Target, 7,8-dihydroneopterin aldolase: MPLISRHVFVEGLKVEAAIGVYDYEHGRTQPLIIDADIRIGLHLIKGLKDTLNYEMVGNLARDLIARGHIKLVETLAEDLAEAVLALPQAEEVRIRISKPEALADAERSGCTVVMRK

Starting antibody Fv: VH: EVQLLESGGGLVQPGGSLRLSCAVSGITLSRNVMNWVRQAPGKGLEWIGIILPFRLAKYATWAKGRFTISRDNSKNTVYLQMNSLRAEDTAVYYCARFEIIDYVWTGLALWGQGTLVTVSS VL: DIQMTQSPSSVSASVGDRVTITCQSSPSSDYLDVSWYQQKPGKAPKLLIYEASTLYSGVPSRFSGSGSGTDFTLTISSLQPEDFATYYCGGFDTLKLTSTFGGGTKVEIK

Computed backbone of the complex, before any changes:
Amino acid sequence: MPLISRHVFVEGLKVEAAIGVYDYEHGRTQPLIIDADIRIGLHLIKGLKDTLNYEMVGNLARDLIARGHIKLVETLAEDLAEAVLALPQAEEVRIRISKPEALADAERSGCTVVMRK
Amino acid sequence: EVQLLESGGGLVQPGGSLRLSCAVSGITLSRNVMNWVRQAPGKGLEWIGIILPFRLAKYATWAKGRFTISRDNSKNTVYLQMNSLRAEDTAVYYCARFEIIDYVWTGLALWGQGTLVTVSS
Amino acid sequence: DIQMTQSPSSVSASVGDRVTITCQSSPSSDYLDVSWYQQKPGKAPKLLIYEASTLYSGVPSRFSGSGSGTDFTLTISSLQPEDFATYYCGGFDTLKLTSTFGGGTKVEIK
């Protein structure tokens, strides 16, 4: 039976970011929720270094956030997708970034990007 | 054939600034991870930093604040901006690239020829 | 930042000798990739070994790497005239995406 696809994922990753276009969003941070689903290569997995460590999603997100205020959630999602695709194992990534505080009558709203190598 | 070519080195006064370029050919830079490494005369190799696609860079602790790595994908070029230069920053500056083989990074498989920066009064 | 402590700083050896160079990482990391480089005067370094023990393409089989955890070794099984050079270990933290180099080992003609 051939393996058809292999995915590494993280759901509900919480981070704090200075993000948004409105005046009340500047000078503070707000929670973001990140979901990532990463298709990786079908190579033989022998150890930790052959697979994609899902901790990298949070590490890369926090590094991008640390650069300063981000205007659009779309920008963060696209930059994170590009950063993940730089990892050797990654072939395709789906990134969803949600702002749970953006709409009072919704659990969350945000942006999903899908990007491949 | 992938090639890396550094330029922009030269003589600069202490406290000055200099921007080095690394022209990349044979591959499209936009999906590639690039590094800067320096070597002072008669000394060992010293890693400066790495840049991932789309403006994400990481630095050695000693380089943070003075050195900035950036990229211009339309020119297939990576830059090293160096500020507040000191005599101890005198070195040959290399750009270098990881290869990816079998879904792993190979270490720094490809190096440019280097460009000399001299910081002197 | 991970530190790579390389020893010895220099080795005097003759053609045909077995040469061993060591590198220790601190702190330890399950995500550390160790590579080895050769550098001749006036030239950029050349990659010899990556992932501690994998020989890079085109590198002679007399070069080998070993080690795990914190202790890593480069071995030249039978030194050749073209092998007189300076050797560096490099550590790449694949989780933090940061690198460092050992201090170097100069291999000289005895």

The site spans a helical face bearing Lys49, Met56, Asp63, Glu82 and Ala86, with neighboring loops and strands that supply His43, Pro88 and Glu91. Numbering is sequential along each chain, without an antibody scheme. Binder residues are marked heavy-chain or light-chain; unmarked residues are the target's. Every structure and binding verdict comes from computation rather than measurement. Each design modifies the incumbent, the best so far.

## Design 1

Problem: Is heavy-chain R31A+Y103W with light-chain Y31N+L97P predicted to improve on the starting antibody?

Solution: No, it is a large step backward. No reliable complex emerges, so only the old contacts are known. Heavy-chain Arg31 (CDR-H1) touches Lys117, while heavy-chain Tyr103 (CDR-H3) lies against Gly41 and His43 and hydrogen-bonds to Gln89 and Glu91. Light-chain Tyr31 (CDR-L1) engages Leu48 and Asn53, and light-chain Leu97 (CDR-L3) covers Met56. Disturbing all these patches together leaves the culprit unknown.

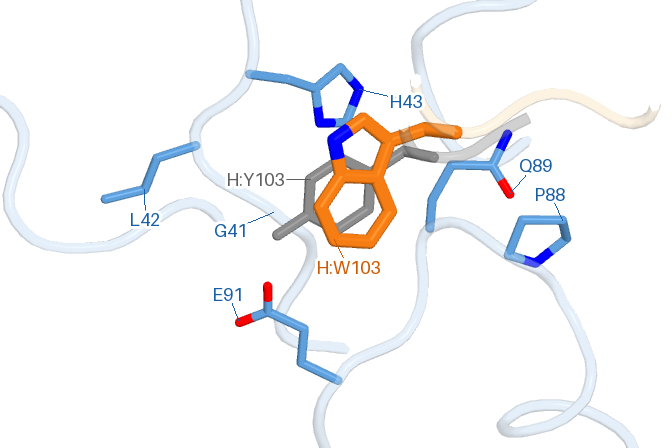
Heavy-chain Y103W near His43 and Glu91, with the old side chain gray, the new orange and target residues blue. The close-ups each come from a single predicted structure, whose polar contacts are dashed; the description keeps to bonds found in a majority of the models.

## Design 2

Problem: Say whether heavy-chain Y103F with light-chain D33L+L97E hurts or helps predicted binding.

Solution: It hurts badly, again without a dependable pose. Light-chain Asp33 (CDR-L1) gives up the charge that pairs with Lys49, and heavy-chain Tyr103 loses its hydroxyl. Light-chain Glu97 puts a charge where leucine meets the nonpolar Met56, a plausible but unisolated cost.

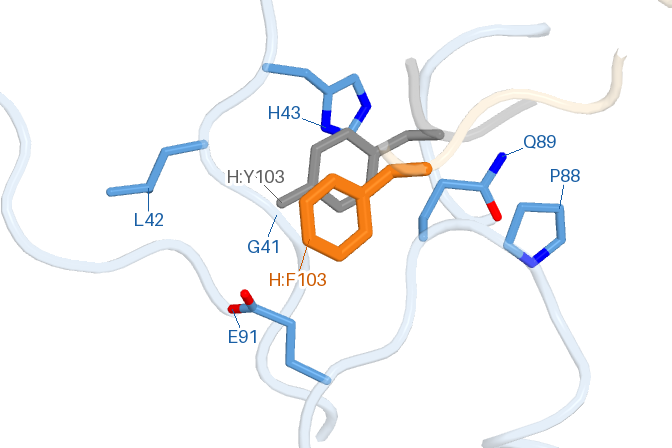
Heavy-chain Y103F beside His43, Gln89 and Glu91.

## Design 3

Problem: Does heavy-chain F54G+W105Y with light-chain L95Y impair modelled binding?

Solution: No, it improves it, and this becomes the incumbent. In CDR-L3, light-chain Tyr95 keeps leucine's contact with Met56 and adds hydrogen bonds to Glu55 and Asn59, suiting a partly polar helix surface. Heavy-chain Tyr105 (CDR-H3) trades tryptophan's Leu87 contact for a hydrogen bond to the Ala86 backbone, still touching Pro88. Heavy-chain Gly54 (CDR-H2) withdraws a nonpolar ring from the charged Glu82. Any of these could contribute.

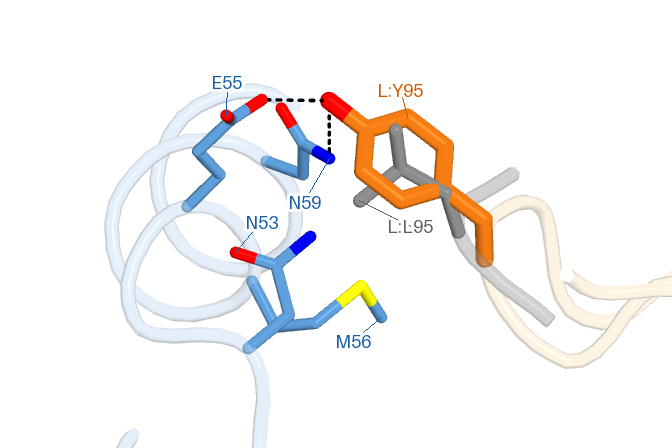
Light-chain L95Y with Glu55, Met56 and Asn59.

## Design 4

Problem: Is heavy-chain Y103G expected to disrupt association with the target?

Solution: Yes, it is. Heavy-chain Tyr103 spreads across Gly41, His43, Pro88, Gln89 and Glu91, whereas glycine only grazes Pro88 and Gln89. This lone replacement shows that the side chain matters, probably by covering this surface, though glycine may also loosen the loop.

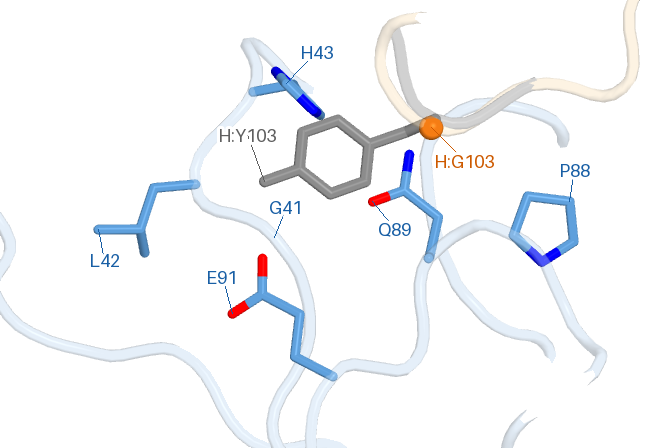
Heavy-chain Y103G near His43, Pro88 and Gln89.

## Design 5

Problem: Tell me whether heavy-chain G54S with light-chain L32Q+T94V gains or loses predicted affinity.

Solution: It loses affinity. Heavy-chain Ser54 adds contact with Asp79, Glu82 and Ala83, but neighboring heavy-chain Arg55 loses its salt bridge to Asp79, suggesting that the loop shifts. Light-chain Gln32 (CDR-L1) retains a backbone hydrogen bond to Lys49, which light-chain Val94 (CDR-L3) now touches too. Extra contacts do not guarantee a better design.

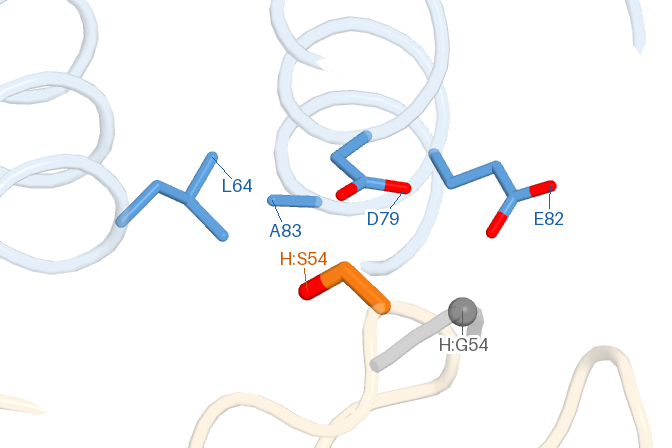
Heavy-chain G54S beside Asp79, Glu82 and Ala83.

## Design 6

Problem: Is heavy-chain V33L+Y103W with light-chain Y95H predicted to improve on the incumbent?

Solution: No, it is a step backward. Heavy-chain Leu33 (CDR-H1) reaches Ala86, which valine only brushes. However, heavy-chain Trp103 drops tyrosine's contact with Glu91, and light-chain His95 keeps Met56 and Asn59 but loses Glu55. The cost cannot be assigned to one replacement.

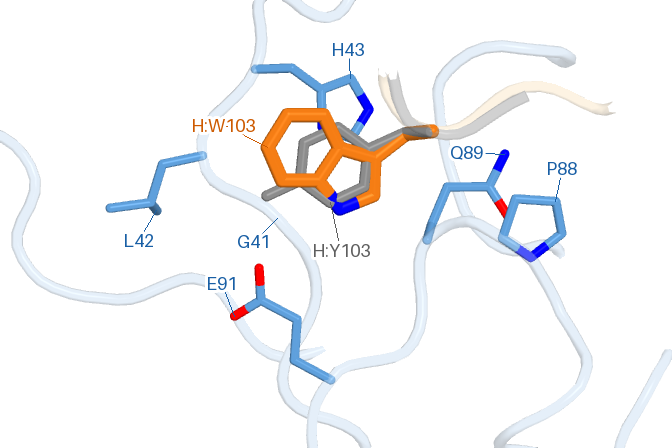
Heavy-chain Y103W among Gly41, His43, Gln89 and Glu91.

## Design 7

Problem: Say whether heavy-chain L52Y+L56Y with light-chain D33A hurts or helps computed binding.

Solution: It hurts. In CDR-H2, heavy-chain Tyr52 keeps Ala86 but loses Ala83. Heavy-chain Tyr56 exchanges Leu64 for Leu60 and Ala83 and hydrogen-bonds to Asp63, while light-chain Ala33 abandons the Lys49 salt bridge. Two large rings may fit poorly against these helices, although neither is tested alone.

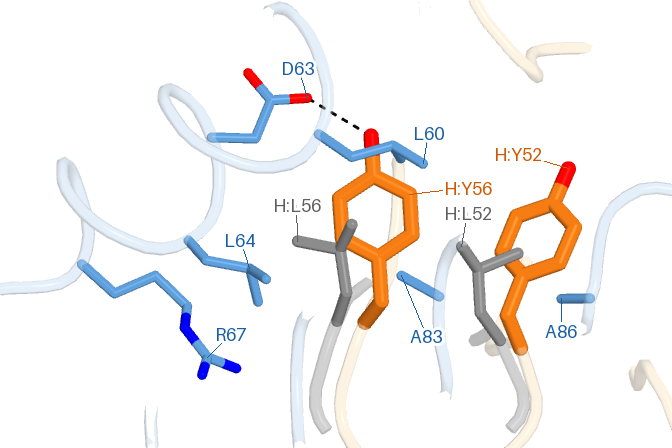
Heavy-chain L52Y+L56Y facing Leu60, Asp63, Ala83 and Ala86.

## Design 8

Problem: Does heavy-chain G54A+K58E with light-chain D30S+D33N impair predicted binding?

Solution: Yes, severely. In CDR-H2, heavy-chain Lys58 forms a salt bridge with Asp63; glutamate puts like charges together instead, making repulsion a likely contributor. Light-chain Ser30 (CDR-L1) and light-chain Asn33 largely release Leu48 and Lys49, respectively. Heavy-chain Ala54 gains backbone hydrogen bonds to Arg67 and Glu82 but, as with serine there, the neighboring salt bridge to Asp79 disappears.

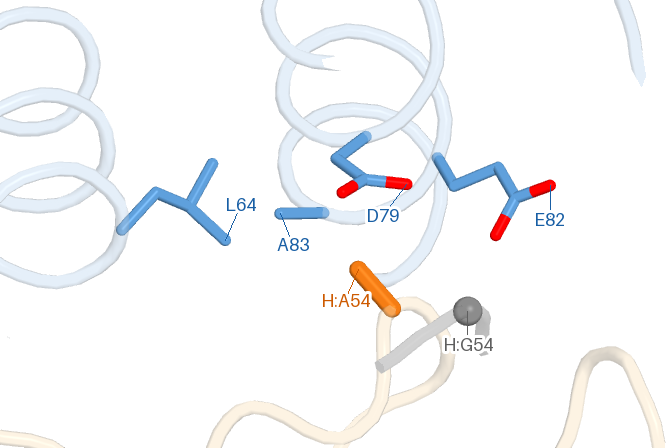
Heavy-chain G54A near Asp79 and Glu82.

## Design 9

Problem: Does heavy-chain R55G+Y105F with light-chain Y95K disrupt modelled association?

Solution: No, association is essentially unaffected, and the incumbent stays. Heavy-chain Gly55 (CDR-H2) removes both arginine's attraction to Asp79 and its repulsion from Arg67, which may cancel. Heavy-chain Phe105 still rests on Pro88 without bonding to Ala86. Light-chain Lys95 swaps hydrogen bonds for a salt bridge to Glu55 while its long side chain stays against Met56.

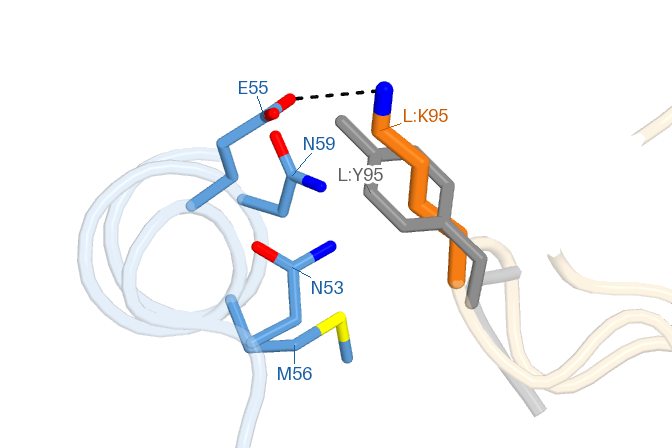
Light-chain Y95K beside Glu55 and Met56.

## Design 10

Problem: Tell me whether heavy-chain V33I gains or loses predicted affinity.

Solution: It gains affinity and becomes the incumbent. Valine scarcely reaches Ala86, whereas isoleucine, one carbon larger, sits against it and probably closes a small nonpolar gap. Leucine makes that contact too in design 6, where the accompanying replacements or its different branching may explain the loss.

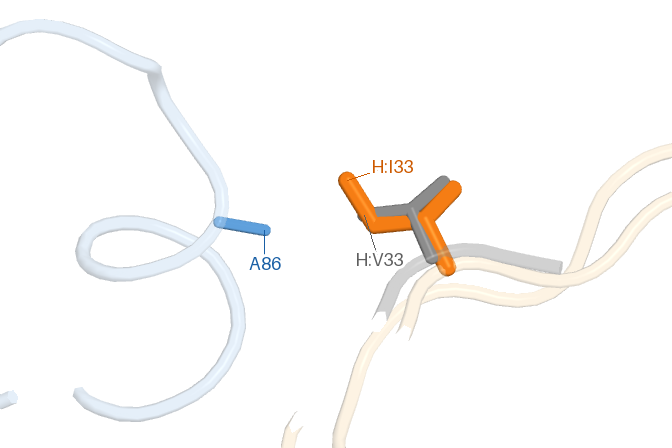
Heavy-chain V33I opposite Ala86.

## Design 11

Problem: Is heavy-chain K58N+Y105L with light-chain Y95R+L97H predicted to improve on the incumbent?

Solution: No, it falls far behind, with no credible pose. The replacements remove the charge of heavy-chain Lys58 opposite Asp63 and the ring of heavy-chain Tyr105 on Pro88. They also change both light-chain residues covering Met56. Any of these could matter.

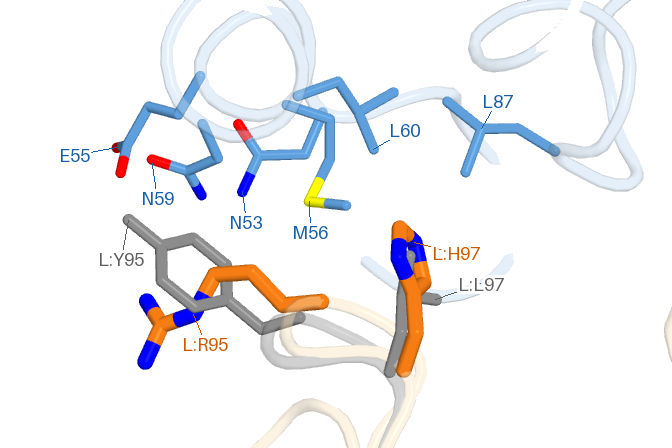
Light-chain Y95R+L97H overlaid on the incumbent's pose near Glu55, Met56 and Asn59.

## Design 12

Problem: Say whether heavy-chain L56V+V104T with light-chain D33S hurts or helps expected binding.

Solution: Neither, so the incumbent stays. Heavy-chain Val56 adds Leu60 to leucine's contacts with Asp63 and Leu64, while heavy-chain Thr104 (CDR-H3), like valine, hardly meets Pro88. Light-chain Ser33 forfeits the Lys49 salt bridge as its neighbors settle against Leu48. That bridge appears dispensable, at least in this combination.

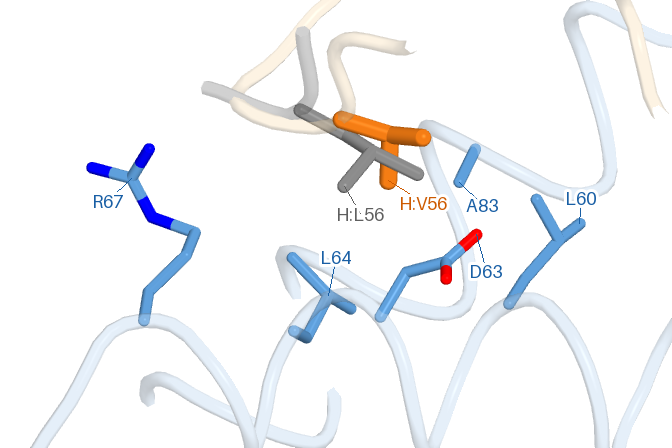
Heavy-chain L56V with Leu60, Asp63 and Leu64.

## Design 13

Problem: Does heavy-chain S30R+R55G+L56V with light-chain D33S impair computed binding?

Solution: No, it improves it, giving a new incumbent. Heavy-chain Arg30 (CDR-H1) forms a salt bridge with Glu82 where serine has no lasting contact. Heavy-chain Gly55 offers Arg67 a backbone hydrogen bond instead of a repelling charge, at the price of the Asp79 bridge. Heavy-chain Val56 and light-chain Ser33 behave as in design 12. Because the other replacements all appear in neutral designs, the new arginine is a tempting explanation, but it is not isolated.

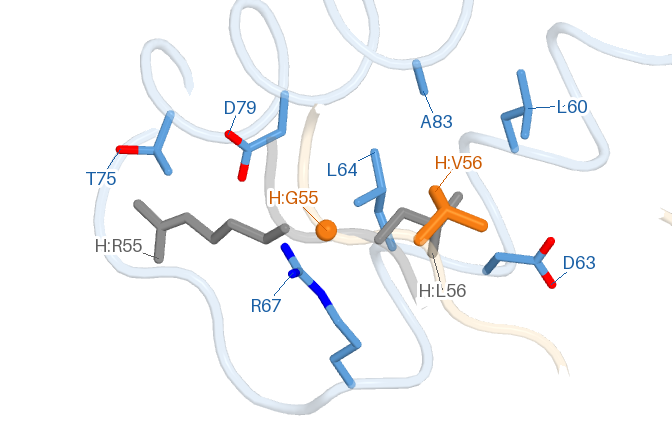
Heavy-chain R55G+L56V near Leu60, Leu64, Arg67 and Asp79.

## Design 14

Problem: Is heavy-chain R31E+G54S+V56G with light-chain D30T predicted to disrupt association?

Solution: Yes, strongly, and no trustworthy pose results. In the incumbent, heavy-chain Arg31 pairs with Glu82 and hydrogen-bonds to the Arg116 backbone, so glutamate would plausibly be repelled. Heavy-chain Gly56 removes the side chain covering Leu60 and Leu64. Heavy-chain Ser54 adds bulk near Asp79, and light-chain Thr30 alters a Leu48 contact. Their separate effects are unknown.

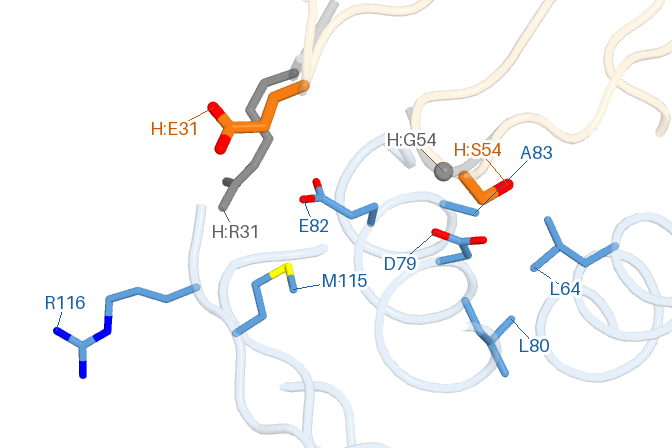
Heavy-chain R31E+G54S overlaid on the incumbent's pose near Asp79, Glu82 and Arg116.

## Design 15

Problem: Tell me whether heavy-chain Y103F gains or loses modelled affinity.

Solution: Neither, and the incumbent stays. Phenylalanine cannot hydrogen-bond to Glu91, yet it touches that residue along with Gly41, His43 and Gln89. Set beside the loss with glycine, this suggests that the ring matters more than the hydroxyl. It also points toward the light-chain replacements as the trouble in design 2.

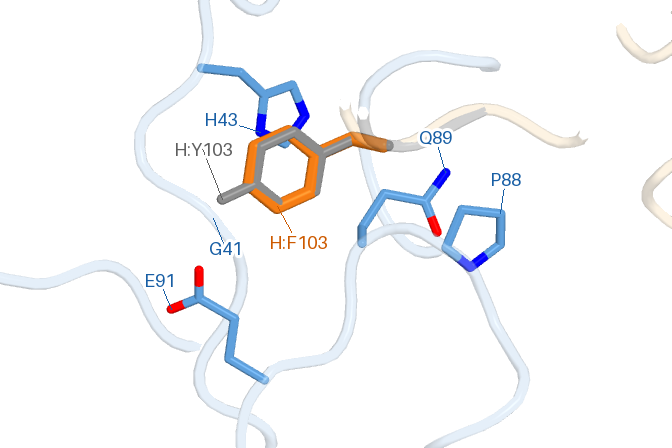
Heavy-chain Y103F against Gly41, His43, Gln89 and Glu91.

## Design 16

Problem: Is light-chain Y95M predicted to improve on the incumbent?

Solution: No, it is roughly equal and is not retained. Methionine keeps contact with Asn53 and Met56 but gives up the hydrogen bonds to Glu55 and Asn59. Those bonds may add little because they compete with water, so design 3's gain cannot safely be credited to them.

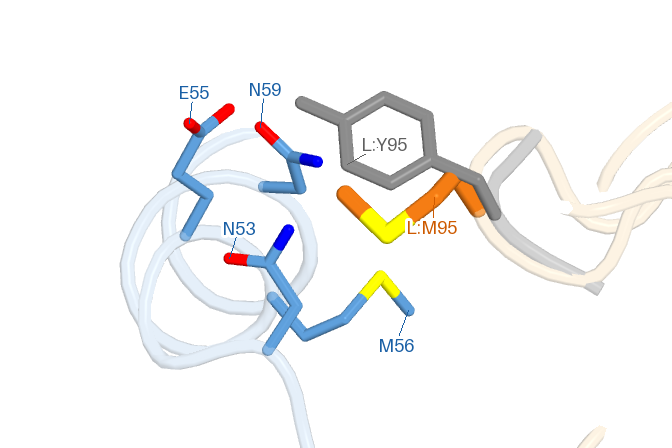
Light-chain Y95M beside Asn53 and Met56.

## Design 17

Problem: Say whether heavy-chain R31K+I100M with light-chain L32Y hurts or helps predicted binding.

Solution: Neither, so the incumbent stays. Heavy-chain Lys31 loses arginine's bonds to Glu82 and Arg116. Heavy-chain Met100 (CDR-H3) adds Ala86 to its Pro88 contact, and new hydrogen bonds elsewhere to Glu82 and Ala86 may also compensate. Light-chain Tyr32 preserves the bond to Lys49, which uses the binder's backbone and so needs no particular side chain.

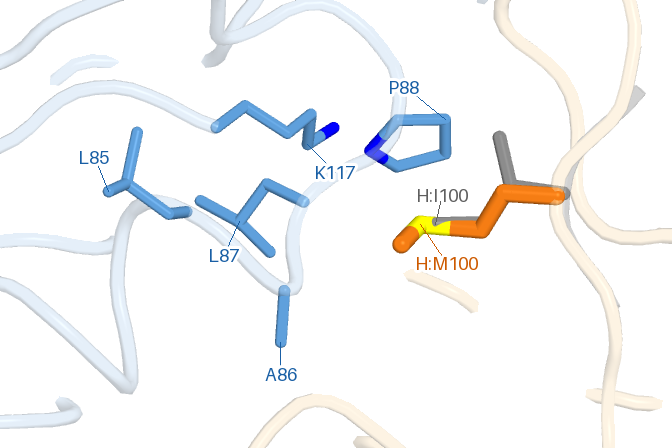
Heavy-chain I100M near Ala86 and Pro88.

## What the target wants

The best design overall is design 13: VH: EVQLLESGGGLVQPGGSLRLSCAVSGITLRRNIMNWVRQAPGKGLEWIGIILPGGVAKYATWAKGRFTISRDNSKNTVYLQMNSLRAEDTAVYYCARFEIIDYVYTGLALWGQGTLVTVSS VL: DIQMTQSPSSVSASVGDRVTITCQSSPSSDYLSVSWYQQKPGKAPKLLIYEASTLYSGVPSRFSGSGSGTDFTLTISSLQPEDFATYYCGGFDTYKLTSTFGGGTKVEIK

It carries heavy-chain S30R+V33I+F54G+R55G+L56V+W105Y and light-chain D33S+L95Y. Its modelled interface is confident, and its predicted binding is far better than the starting antibody's.

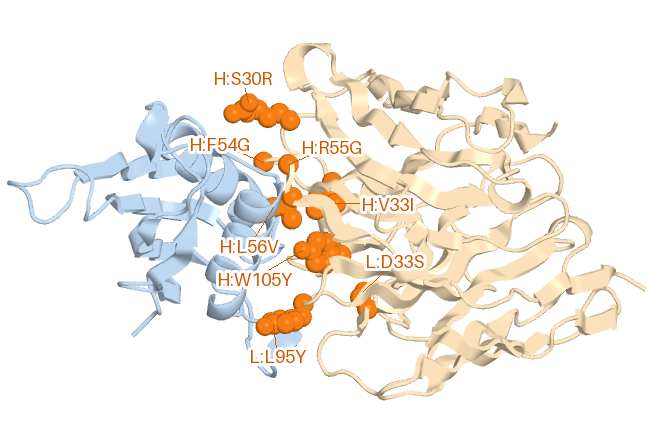
The final complex, with the target pale blue, the binder pale orange and side chains differing from the start as orange spheres.

The predictions favor nonpolar cover for Ala86 and Pro88, and a ring beside His43. The firmest evidence, from single replacements, supports isoleucine at heavy-chain 33 and tyrosine or phenylalanine at heavy-chain 103. Combined replacements suggest a ring at heavy-chain 105, glycines at heavy-chain 54 and 55, and a compact aliphatic residue at heavy-chain 56 against Leu60 and Leu64.

They also favor positive charge opposite the target's acids, with heavy-chain Arg30 and heavy-chain Arg31 facing Glu82, and heavy-chain Lys58 facing Asp63. Met56 is well served by leucine at light-chain 97 and a long or aromatic side chain at light-chain 95. Lys49 pairs with light-chain Glu51 (CDR-L2) in the final model, and light-chain 33 needs no charge there.

The predictions disfavor stripping the ring from heavy-chain 103. With less certainty, since these changes always come in groups, they warn against acids at heavy-chain 31 or 58, added bulk at heavy-chain 52 or 54, and polar residues or proline at light-chain 97.